An isoleucine on a helix of the target, a GGDEF domain-containing protein from Pseudidiomarina, lies beneath the strands of a 67-residue minibinder. All structures and binding changes described here are computational predictions rather than observations.

Target sequence: MTEQKIYEQELERLSITDELTGVYNRRYFMQQLEQLVVRFTPSTQAVVAIFDIDYFKQINDNYGHAEGDAVLCRLAQFMQQQLRPGDIFARTGGEEFGLLLHRTNAADAKRRLNAIRILVNELEFVPSTGIEQPYRVSATIGLTNVHVDDDKDSVLYRADHALYFGKNKGRNCVIWADDEADADVG

Starting binder: MPDLTPEEMRRRLREALAARLGDEAPRYRLTYNERAGVYILRSDSGDIDSFDRDQAAAIIEAYRAAR

The predicted pose of the binder on its target:
Amino acid sequence: MTEQKIYEQELERLSITDELTGVYNRRYFMQQLEQLVVRFTPSTQAVVAIFDIDYFKQINDNYGHAEGDAVLCRLAQFMQQQLRPGDIFARTGGEEFGLLLHRTNAADAKRRLNAIRILVNELEFVPSTGIEQPYRVSATIGLTNVHVDDDKDSVLYRADHALYFGKNKGRNCVIWADDEADADVG
Amino acid sequence: MPDLTPEEMRRRLREALAARLGDEAPRYRLTYNERAGVYILRSDSGDIDSFDRDQAAAIIEAYRAAR
């Protein structure tokens, strides 16, 4: 591999990845979402989800920012292990992650994300002191399928609205934006 | 569906899912998460799914009906 090619690969990595977690960053996520909606066809099956760590401020308040950073990194690595090669997983905010899931309908994605949510809630975290009891974290996930005539903003609005609804219903759940019959837990 | 215990339902669900999975069935593990009240199907390759009691019952009934 040439020295120029190695340098060019490193510049690309810095431009598309989150420095803390090593997953894709917000910029890359938005670029991929834009391409998805621009290239959408009636045969396209895709789901967009927003994953938010419940009570993340309290983790920082109770254990410090270094522990909060460790939680973000461990959750990001865990999520990478649960996703398929074509899926896009990115940190889009402080405690917020975005997902683009290809070749899936919303019902299948909801069951898959619900299983992932449960596995996240089973992870045990030991505070950096190592003396205190382990704790667990949970996440709330809002999802939508992509529709004909969507743009980036309409997709994100629906996923964010579903996420907001899930937070108001008690957190630690997966909400599908178009599923009016969606229960408190899914 | 009768009042099955979670373990009884897990066994029946495992049988029904194995029929759907065919040759891939040995790569999957089905567990019951008591705290969440759901069944989790997971493979070594990262495939994952979840079923609540009603979803599990529907799968079991569809399997019985297809036989």
């Amino acid at each position: 591999m040439t020295e120029q090619k190695i340098y060019e690969q490193e510049l690309e990595r810095l431009s598309i990845t989150d420095e803390l977690t090593g997953v894709y960053n917000r910029r890359y996520f938005m670029q991929q979402l834009e391409q998805l909606v621009v290239r959408f066809t009636p045969s396209t099956q895709a789901v967009v989800a927003i994953f938010d760590i419940d009570y993340f401020k309290q983790i920082n308040d109770n254990y410090g920012h270094a522990e909060g950073d460790a939680v973000l990194c461990r959750l990001a690595q865990f999520m990478q292990q649960q996703l398929r090669p074509g899926d896009i997983f990115a940190r889009t905010g402080g405690e917020e992650f975005g997902l683009l899931l290809h070749r899936t309908n919303a019902a299948d994605a909801k069951r898959r994300l619900n299983a992932i949510r449960i596995l996240v809630n089973e992870l045990e975290f030991v505070p950096s002191t190592g003396i205190e009891q382990p704790y667990r974290v949970s996440a709330t996930i809002g999802l939508t399928n992509v529709h004909v005539d969507d743009d980036k903003d309409s997709v994100l609005y629906r996923a964010d609205h579903a996420l907001y609804f899930g937070k108001n219903k008690g957190r630690n759940c997966v909400i599908w934006a178009d599923d009016e019959a969606d229960a408190d837990v899914g | 569906m009768p009042d099955l215990t979670p373990e009884e339902m897990r066994r029946r669900l495992r049988e029904a899912l194995a029929a759907r999975l065919g040759d891939e069935a040995p790569r999957y593990r089905l567990t019951y998460n008591e705290r969440a009240g759901v069944y989790i199907l997971r493979s070594d390759s990262g495939d994952i799914d979840s079923f609540d009691r009603d979803q599990a019952a529907a799968i079991i009934e569809a399997y019985r009906a297809a036989r």

That isoleucine is I118. The target's A115, I116 and L119 extend the nonpolar patch, and R84, R111 and E122 border it with charges. Every substitution is made in the binder, and each trial is compared with the reference, the best design so far.

## Trial 1

Problem: What follows from N to R at position 33 and D to Q at position 49?

Solution: Predicted affinity is lower. Binder N33, on strand 1, rests on target I118 and hydrogen-bonds to E122, while binder D49, on strand 3, forms a salt bridge with target R111. Glutamine lacks that charge, and arginine may be too long. The variant has no reliable placement, so these explanations are inferences.

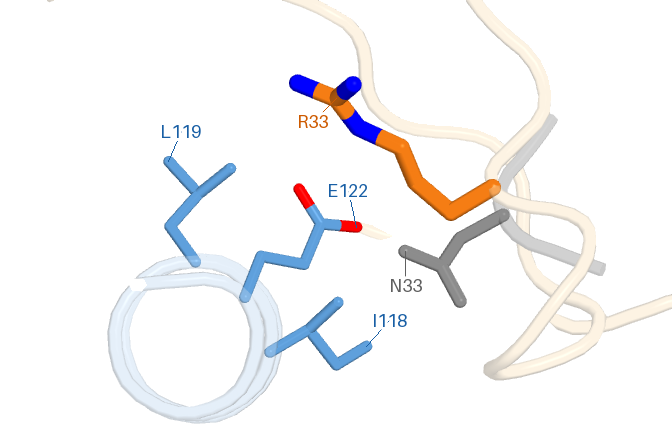
N to R at position 33 near target I118, L119 and E122, with old side chains gray, new ones orange and target residues blue throughout the close-ups. Here and below, any dashes link polar atoms that lie close in one sampled model; the discussion ignores those that don't recur across predictions.

## Trial 2

Problem: How does the binder fare with R to M at position 35, D to N at position 47 and F to W at position 51?

Solution: The calculation strongly disfavors it and cannot settle on a pose. The binder's loop residue R35 hydrogen-bonds to target N121 and pairs with E122, and its D47 pairs with target R84. Neutral replacements cannot keep those salt bridges. Binder F51 only grazes target R111.

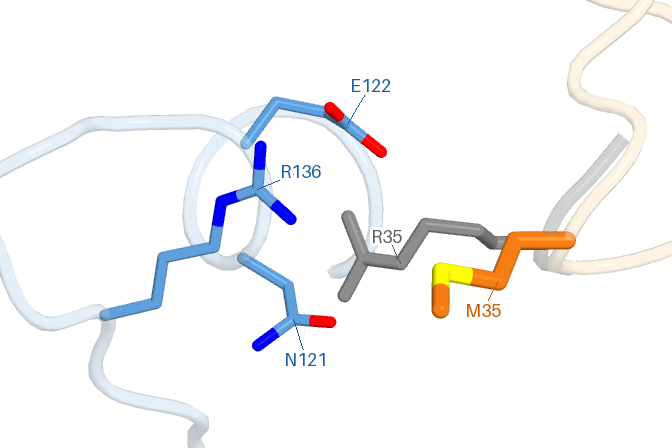
R to M at position 35, overlaid on the reference pose, near target N121, E122 and R136.

## Trial 3

Problem: What about R to E at position 42 with S to T at position 50?

Solution: These are expected to hurt greatly, and the binding mode becomes uncertain. Binder R42, on strand 2, hydrogen-bonds to target Q82 and lies against L119; glutamate shortens it and reverses its charge. Binder S50 hydrogen-bonds to target N114 and the R111 backbone, and threonine retains its hydroxyl, making position 42 the likelier culprit.

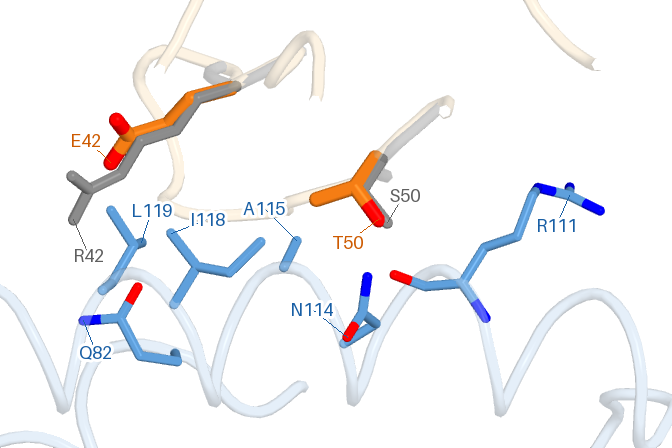
S to T at position 50 and R to E at position 42, overlaid on the reference pose, near target Q82, R111 and L119.

## Trial 4

Problem: What is the effect of R to A at position 35 and V to L at position 38?

Solution: Predicted affinity is much lower, with no dependable pose. Alanine cannot reach R35's target partners, N121 and E122. Binder V38 sits against target I118 from strand 2, where leucine's different branching may fit poorly.

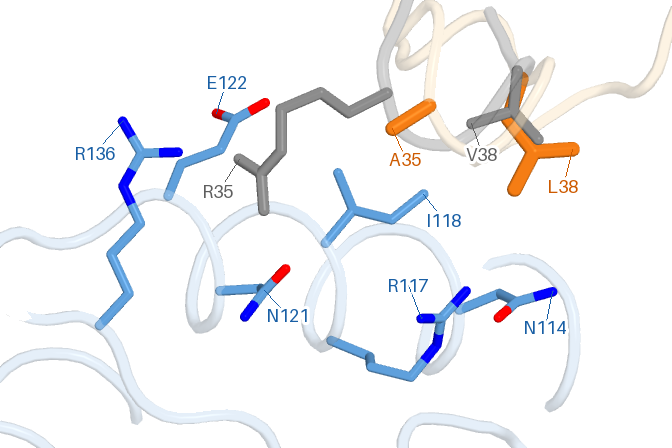
R to A at position 35 and V to L at position 38, near target I118, N121 and E122.

## Trial 5

Problem: What if R to A at position 35 comes with D to N at position 49?

Solution: This pair is heavily disfavored by the calculation, and its placement is unresolved. Asparagine keeps aspartate's shape but not its attraction to target R111. With R35 also gone, the binder plausibly loses anchors at both ends of the patch.

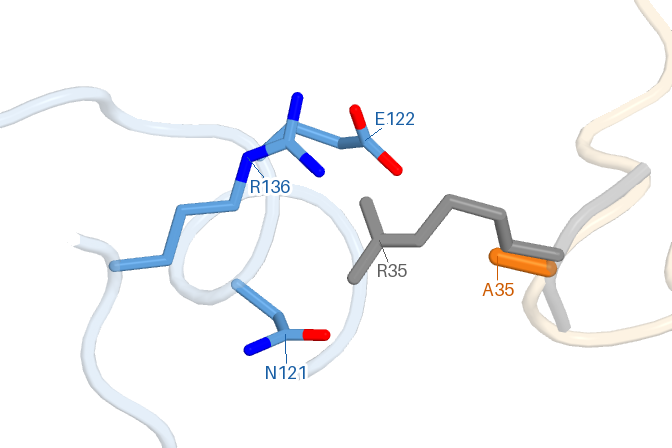
R to A at position 35, overlaid on the reference pose, near target N121, E122 and R136.

## Trial 6

Problem: What comes of R to N at position 42, D to M at position 49 and F to V at position 51?

Solution: Predicted affinity is far lower, and no trustworthy complex emerges. Asparagine may be too short to reach target Q82, methionine cannot pair with target R111, and valine shrinks a peripheral side chain. Their effects cannot be separated.

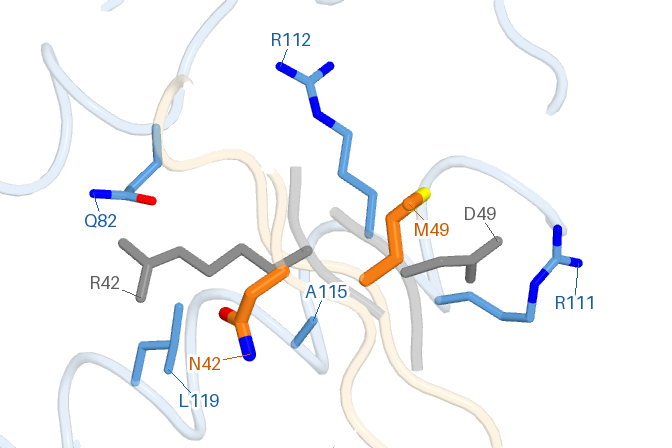
D to M at position 49 and R to N at position 42, overlaid on the reference pose, near target Q82, R111 and L119.

## Trial 7

Problem: How do R to Y at position 35 and I to D at position 48 affect binding?

Solution: They are expected to hurt badly, leaving the pose in doubt. Binder I48 nestles against target A115, I116 and L119, so aspartate would put a charge into nonpolar surroundings. Tyrosine also forfeits the salt bridge with target E122.

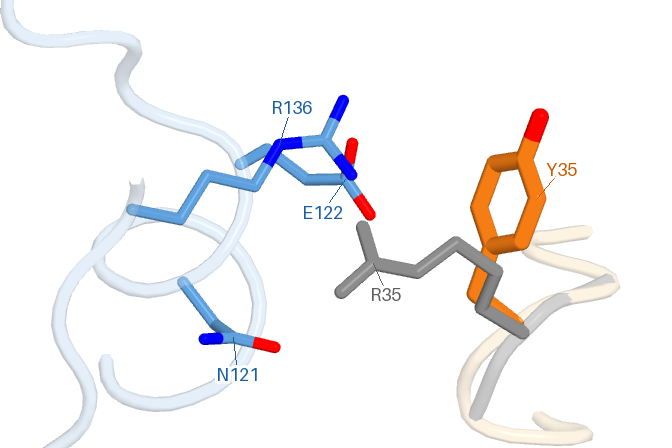
R to Y at position 35, overlaid on the reference pose, near target N121, E122 and R136.

## Trial 8

Problem: What results from V to T at position 38, I to L at position 40 and G to K at position 46?

Solution: The calculation strongly disfavors the set and finds no secure fit. Binder V38 and I40 both cover target I118; threonine adds polarity there and leucine alters the shape. Lysine may crowd the spot where binder G46 skims target Q82.

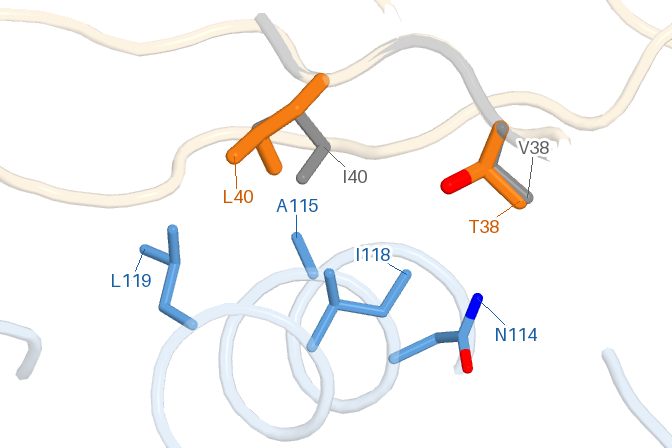
I to L at position 40 and V to T at position 38, overlaid on the reference pose, near target A115, I118 and L119.

## Trial 9

Problem: What happens with N to H at position 33, A to E at position 36 and V to I at position 38?

Solution: Predicted affinity is higher, and this design becomes the reference. All three positions stay in contact with target I118. H33 keeps the hydrogen bond to target E122 and now also lies against it, while E36, in the loop, adds a salt bridge with target R117. Binder I40 gains contact with target A115 and L119.

Fuller packing and the new charge pair may outweigh the losses: binder R35 no longer pairs with target E122 or rests on R136, and binder R42 drops its bond to target Q82. No single substitution can take the credit.

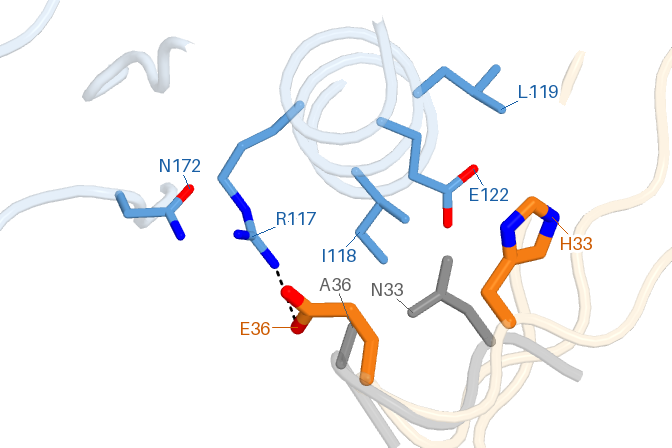
N to H at position 33 and A to E at position 36, near target R117, I118 and E122.

## Trial 10

Problem: What do E to K at position 36, G to D at position 46 and D to Y at position 49 do?

Solution: They are expected to hurt considerably, and the pose is unreliable. Lysine would face target R117 with a like charge, tyrosine gives up the pairing with target R111, and aspartate adds bulk where glycine passes close to the target.

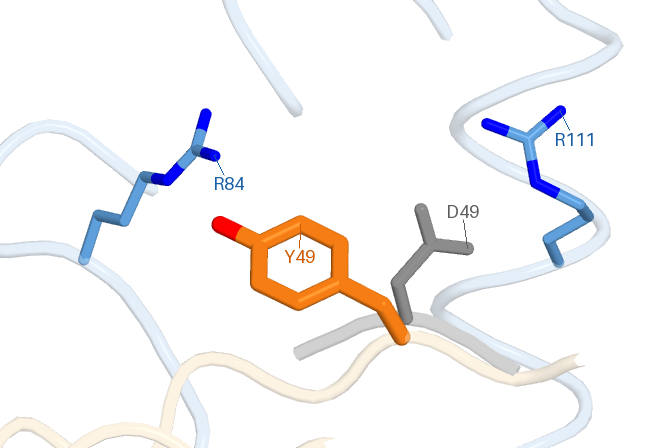
D to Y at position 49, overlaid on the reference pose, near target R84 and R111.

## Trial 11

Problem: How does the binder respond to R to M at position 42, I to L at position 48 and D to E at position 49?

Solution: Predicted affinity is much lower. M42 merely brushes target L119, which R42 lay against. L48 keeps target R112 and I116 but loses A115. E49, though still acidic, loses the R111 salt bridge and finds no stable partner, suggesting that length matters too. Binder S50 also lets go of target R111 and A115.

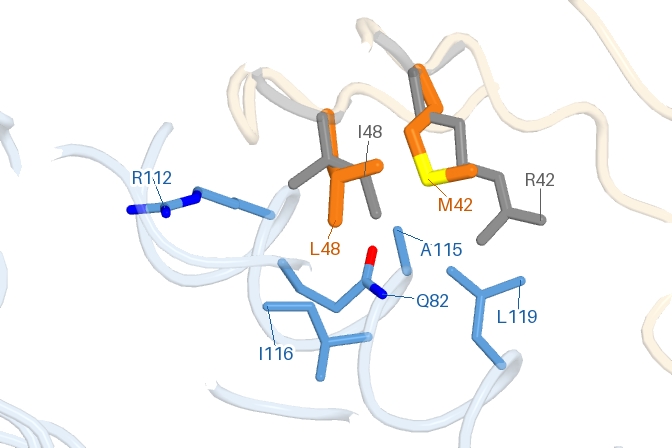
I to L at position 48 and R to M at position 42, near target A115, I116 and L119.

## Trial 12

Problem: What is predicted for G to D at position 46 with S to N at position 50?

Solution: The pair is sharply disfavored by the calculation, with no convincing placement. Binder G46 skirts target Q81 through R84, where a side chain may not fit. Asparagine may be too large for S50's place beside target A115 and the R111 backbone.

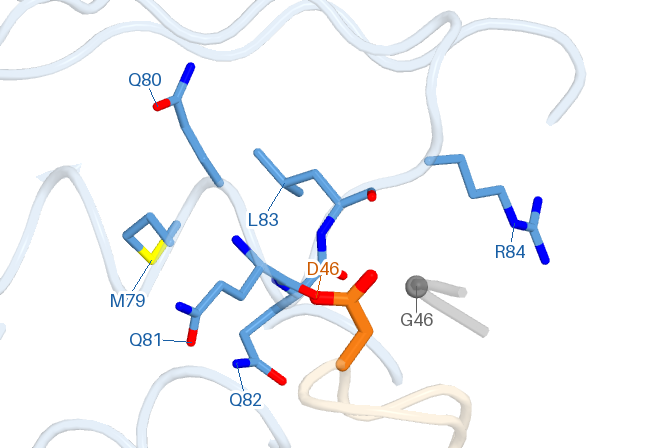
G to D at position 46, overlaid on the reference pose, near target Q81, Q82, L83 and R84.

## Trial 13

Problem: What follows from E to R at position 36 and I to L at position 40?

Solution: Predicted affinity is far lower, and the arrangement is uncertain. Arginine, like lysine earlier, would repel target R117. Leucine may disturb I40's fit against target A115, I118 and L119.

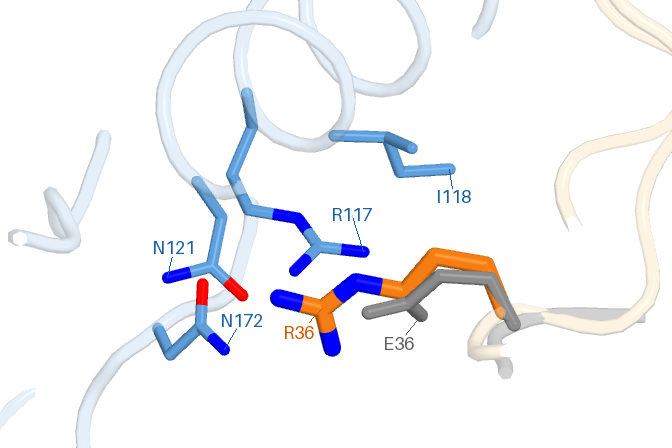
E to R at position 36, overlaid on the reference pose, near target R117 and I118.

## Trial 14

Problem: What about S to N at position 45 and S to T at position 50?

Solution: These are expected to help, and both carry forward in the new reference. Binder N45, in a loop, only grazes target L83, R84 and P85, as serine did. T50 leans on target R111, giving up serine's backbone hydrogen bond and A115 contact. Binder R42 regains its bond to target Q82, while binder I48 loses A115. This mixed exchange does not clearly explain the gain, but it suggests threonine was not the main trouble in trial 3.

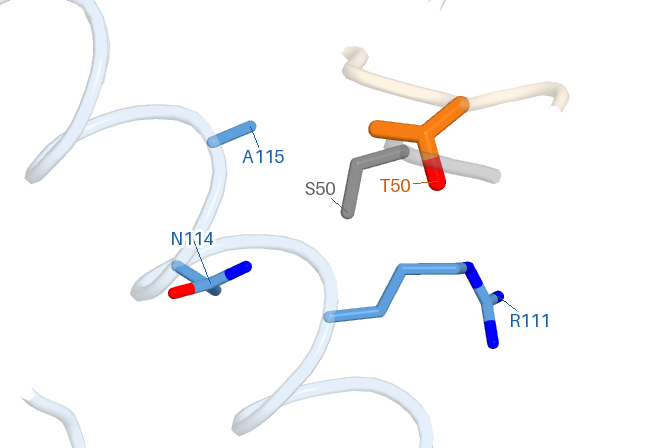
S to T at position 50, near target R111, N114 and A115.

## Trial 15

Problem: What is the effect of I to V at position 40, G to D at position 46 and D to S at position 49?

Solution: The calculation strongly disfavors them and yields no firm pose. Valine offers less surface to target A115, I118 and L119, serine cannot form the R111 salt bridge, and aspartate may again crowd position 46.

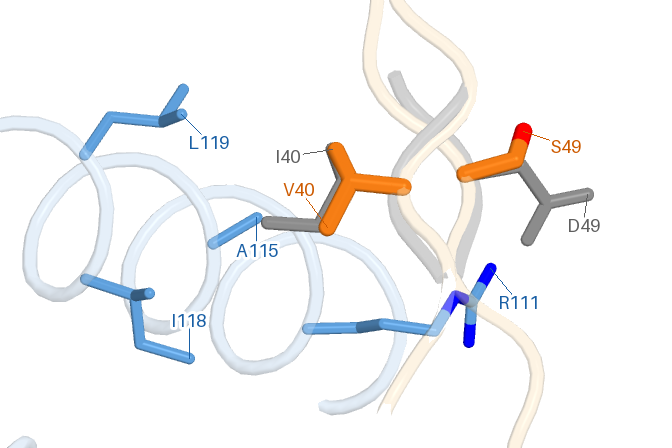
I to V at position 40 and D to S at position 49, overlaid on the reference pose, near target R111, I118 and L119.

## Trial 16

Problem: How do I to K at position 38 and R to G at position 42 fare?

Solution: Predicted affinity is much lower, with the placement unresolved. Lysine brings a charge onto target I118. Glycine removes the side chain that reaches target Q82 and L119, and may loosen the binder's strand.

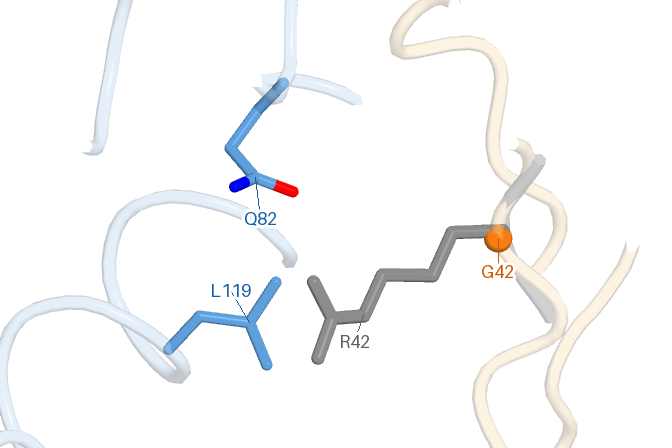
R to G at position 42, overlaid on the reference pose, near target Q82 and L119.

## Trial 17

Problem: What comes of G to E at position 46 and D to Y at position 47?

Solution: They are expected to hurt greatly. Y47 trades the salt bridge with target R84 for contact with R112 and A115 and a backbone hydrogen bond to Q82, while E46 makes only glancing contact. Binder N45 also bonds to target Q82, but binder R42 no longer does. Binder I40 leaves target I118, and binder I48 leaves target I116. The new contacts apparently cannot repay these losses.

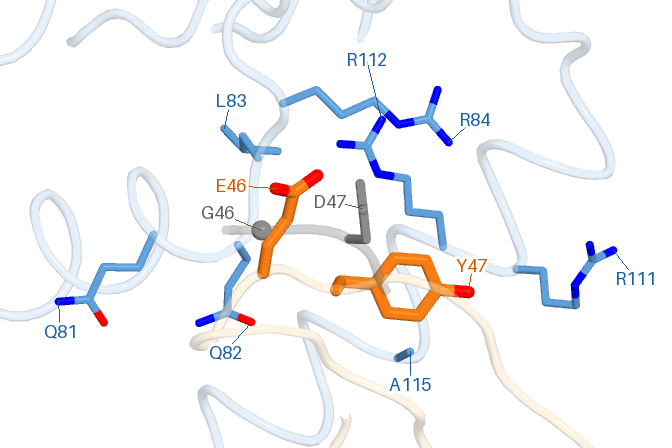
D to Y at position 47 and G to E at position 46, with the old binder overlaid on the new pose, near target Q82, R84, R112 and A115.

## Trial 18

Problem: What happens with H to Q at position 33, I to F at position 38 and D to Q at position 47?

Solution: This set is heavily disfavored by the calculation and lacks a credible pose. Q33 loses the ring lying against target I118 and E122, F38 may be too bulky for I118, and Q47 has no charge to offer target R84.

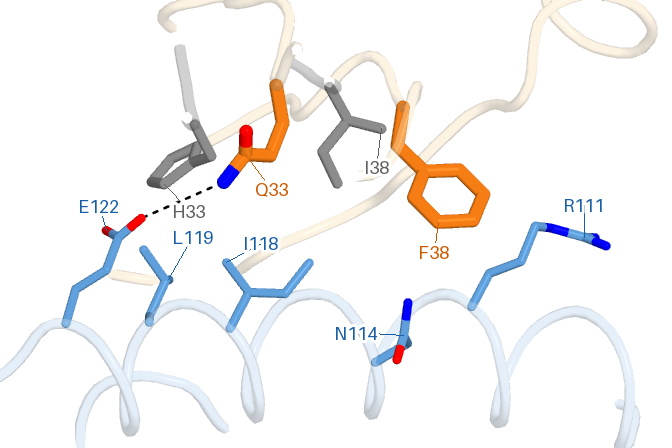
H to Q at position 33 and I to F at position 38, near target I118 and E122.

## What the target wants

The best design comes from trial 14 and carries H33, E36, I38, N45 and T50. Its predicted affinity is far higher than the starting binder's, and its interface is modelled with confidence.

Final binder: MPDLTPEEMRRRLREALAARLGDEAPRYRLTYHEREGIYILRSDNGDIDTFDRDQAAAIIEAYRAAR

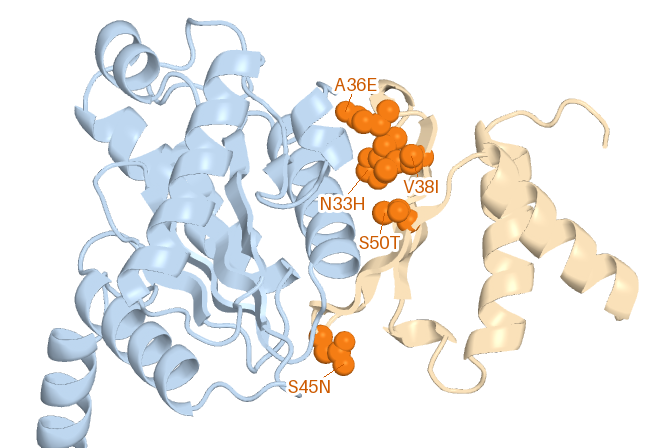
The final complex, with the target pale blue, the binder pale orange and side chains that differ from the start as orange spheres.

The predictions favor a nonpolar center, with binder I38 and I40 over target I118, I40 also reaching A115 and L119, and binder I48 against target I116. Binder H33 and E36 help cover I118, although E36's salt bridge with R117 is not seen in the final model.

Around this center they favor short acidic side chains, binder D47 and D49, facing target R84 and R111. Binder H33, R35 and R42 supply hydrogen bonds to target E122, N121 and Q82 respectively, and binder T50 rests on target R111.

They argue against charged or reshaped side chains on the nonpolar patch, a positive charge at position 36, a side chain at position 46, and replacing the arginines at 35 and 42 or the aspartates at 47 and 49. Because every trial combines substitutions, these preferences remain inferences about individual positions.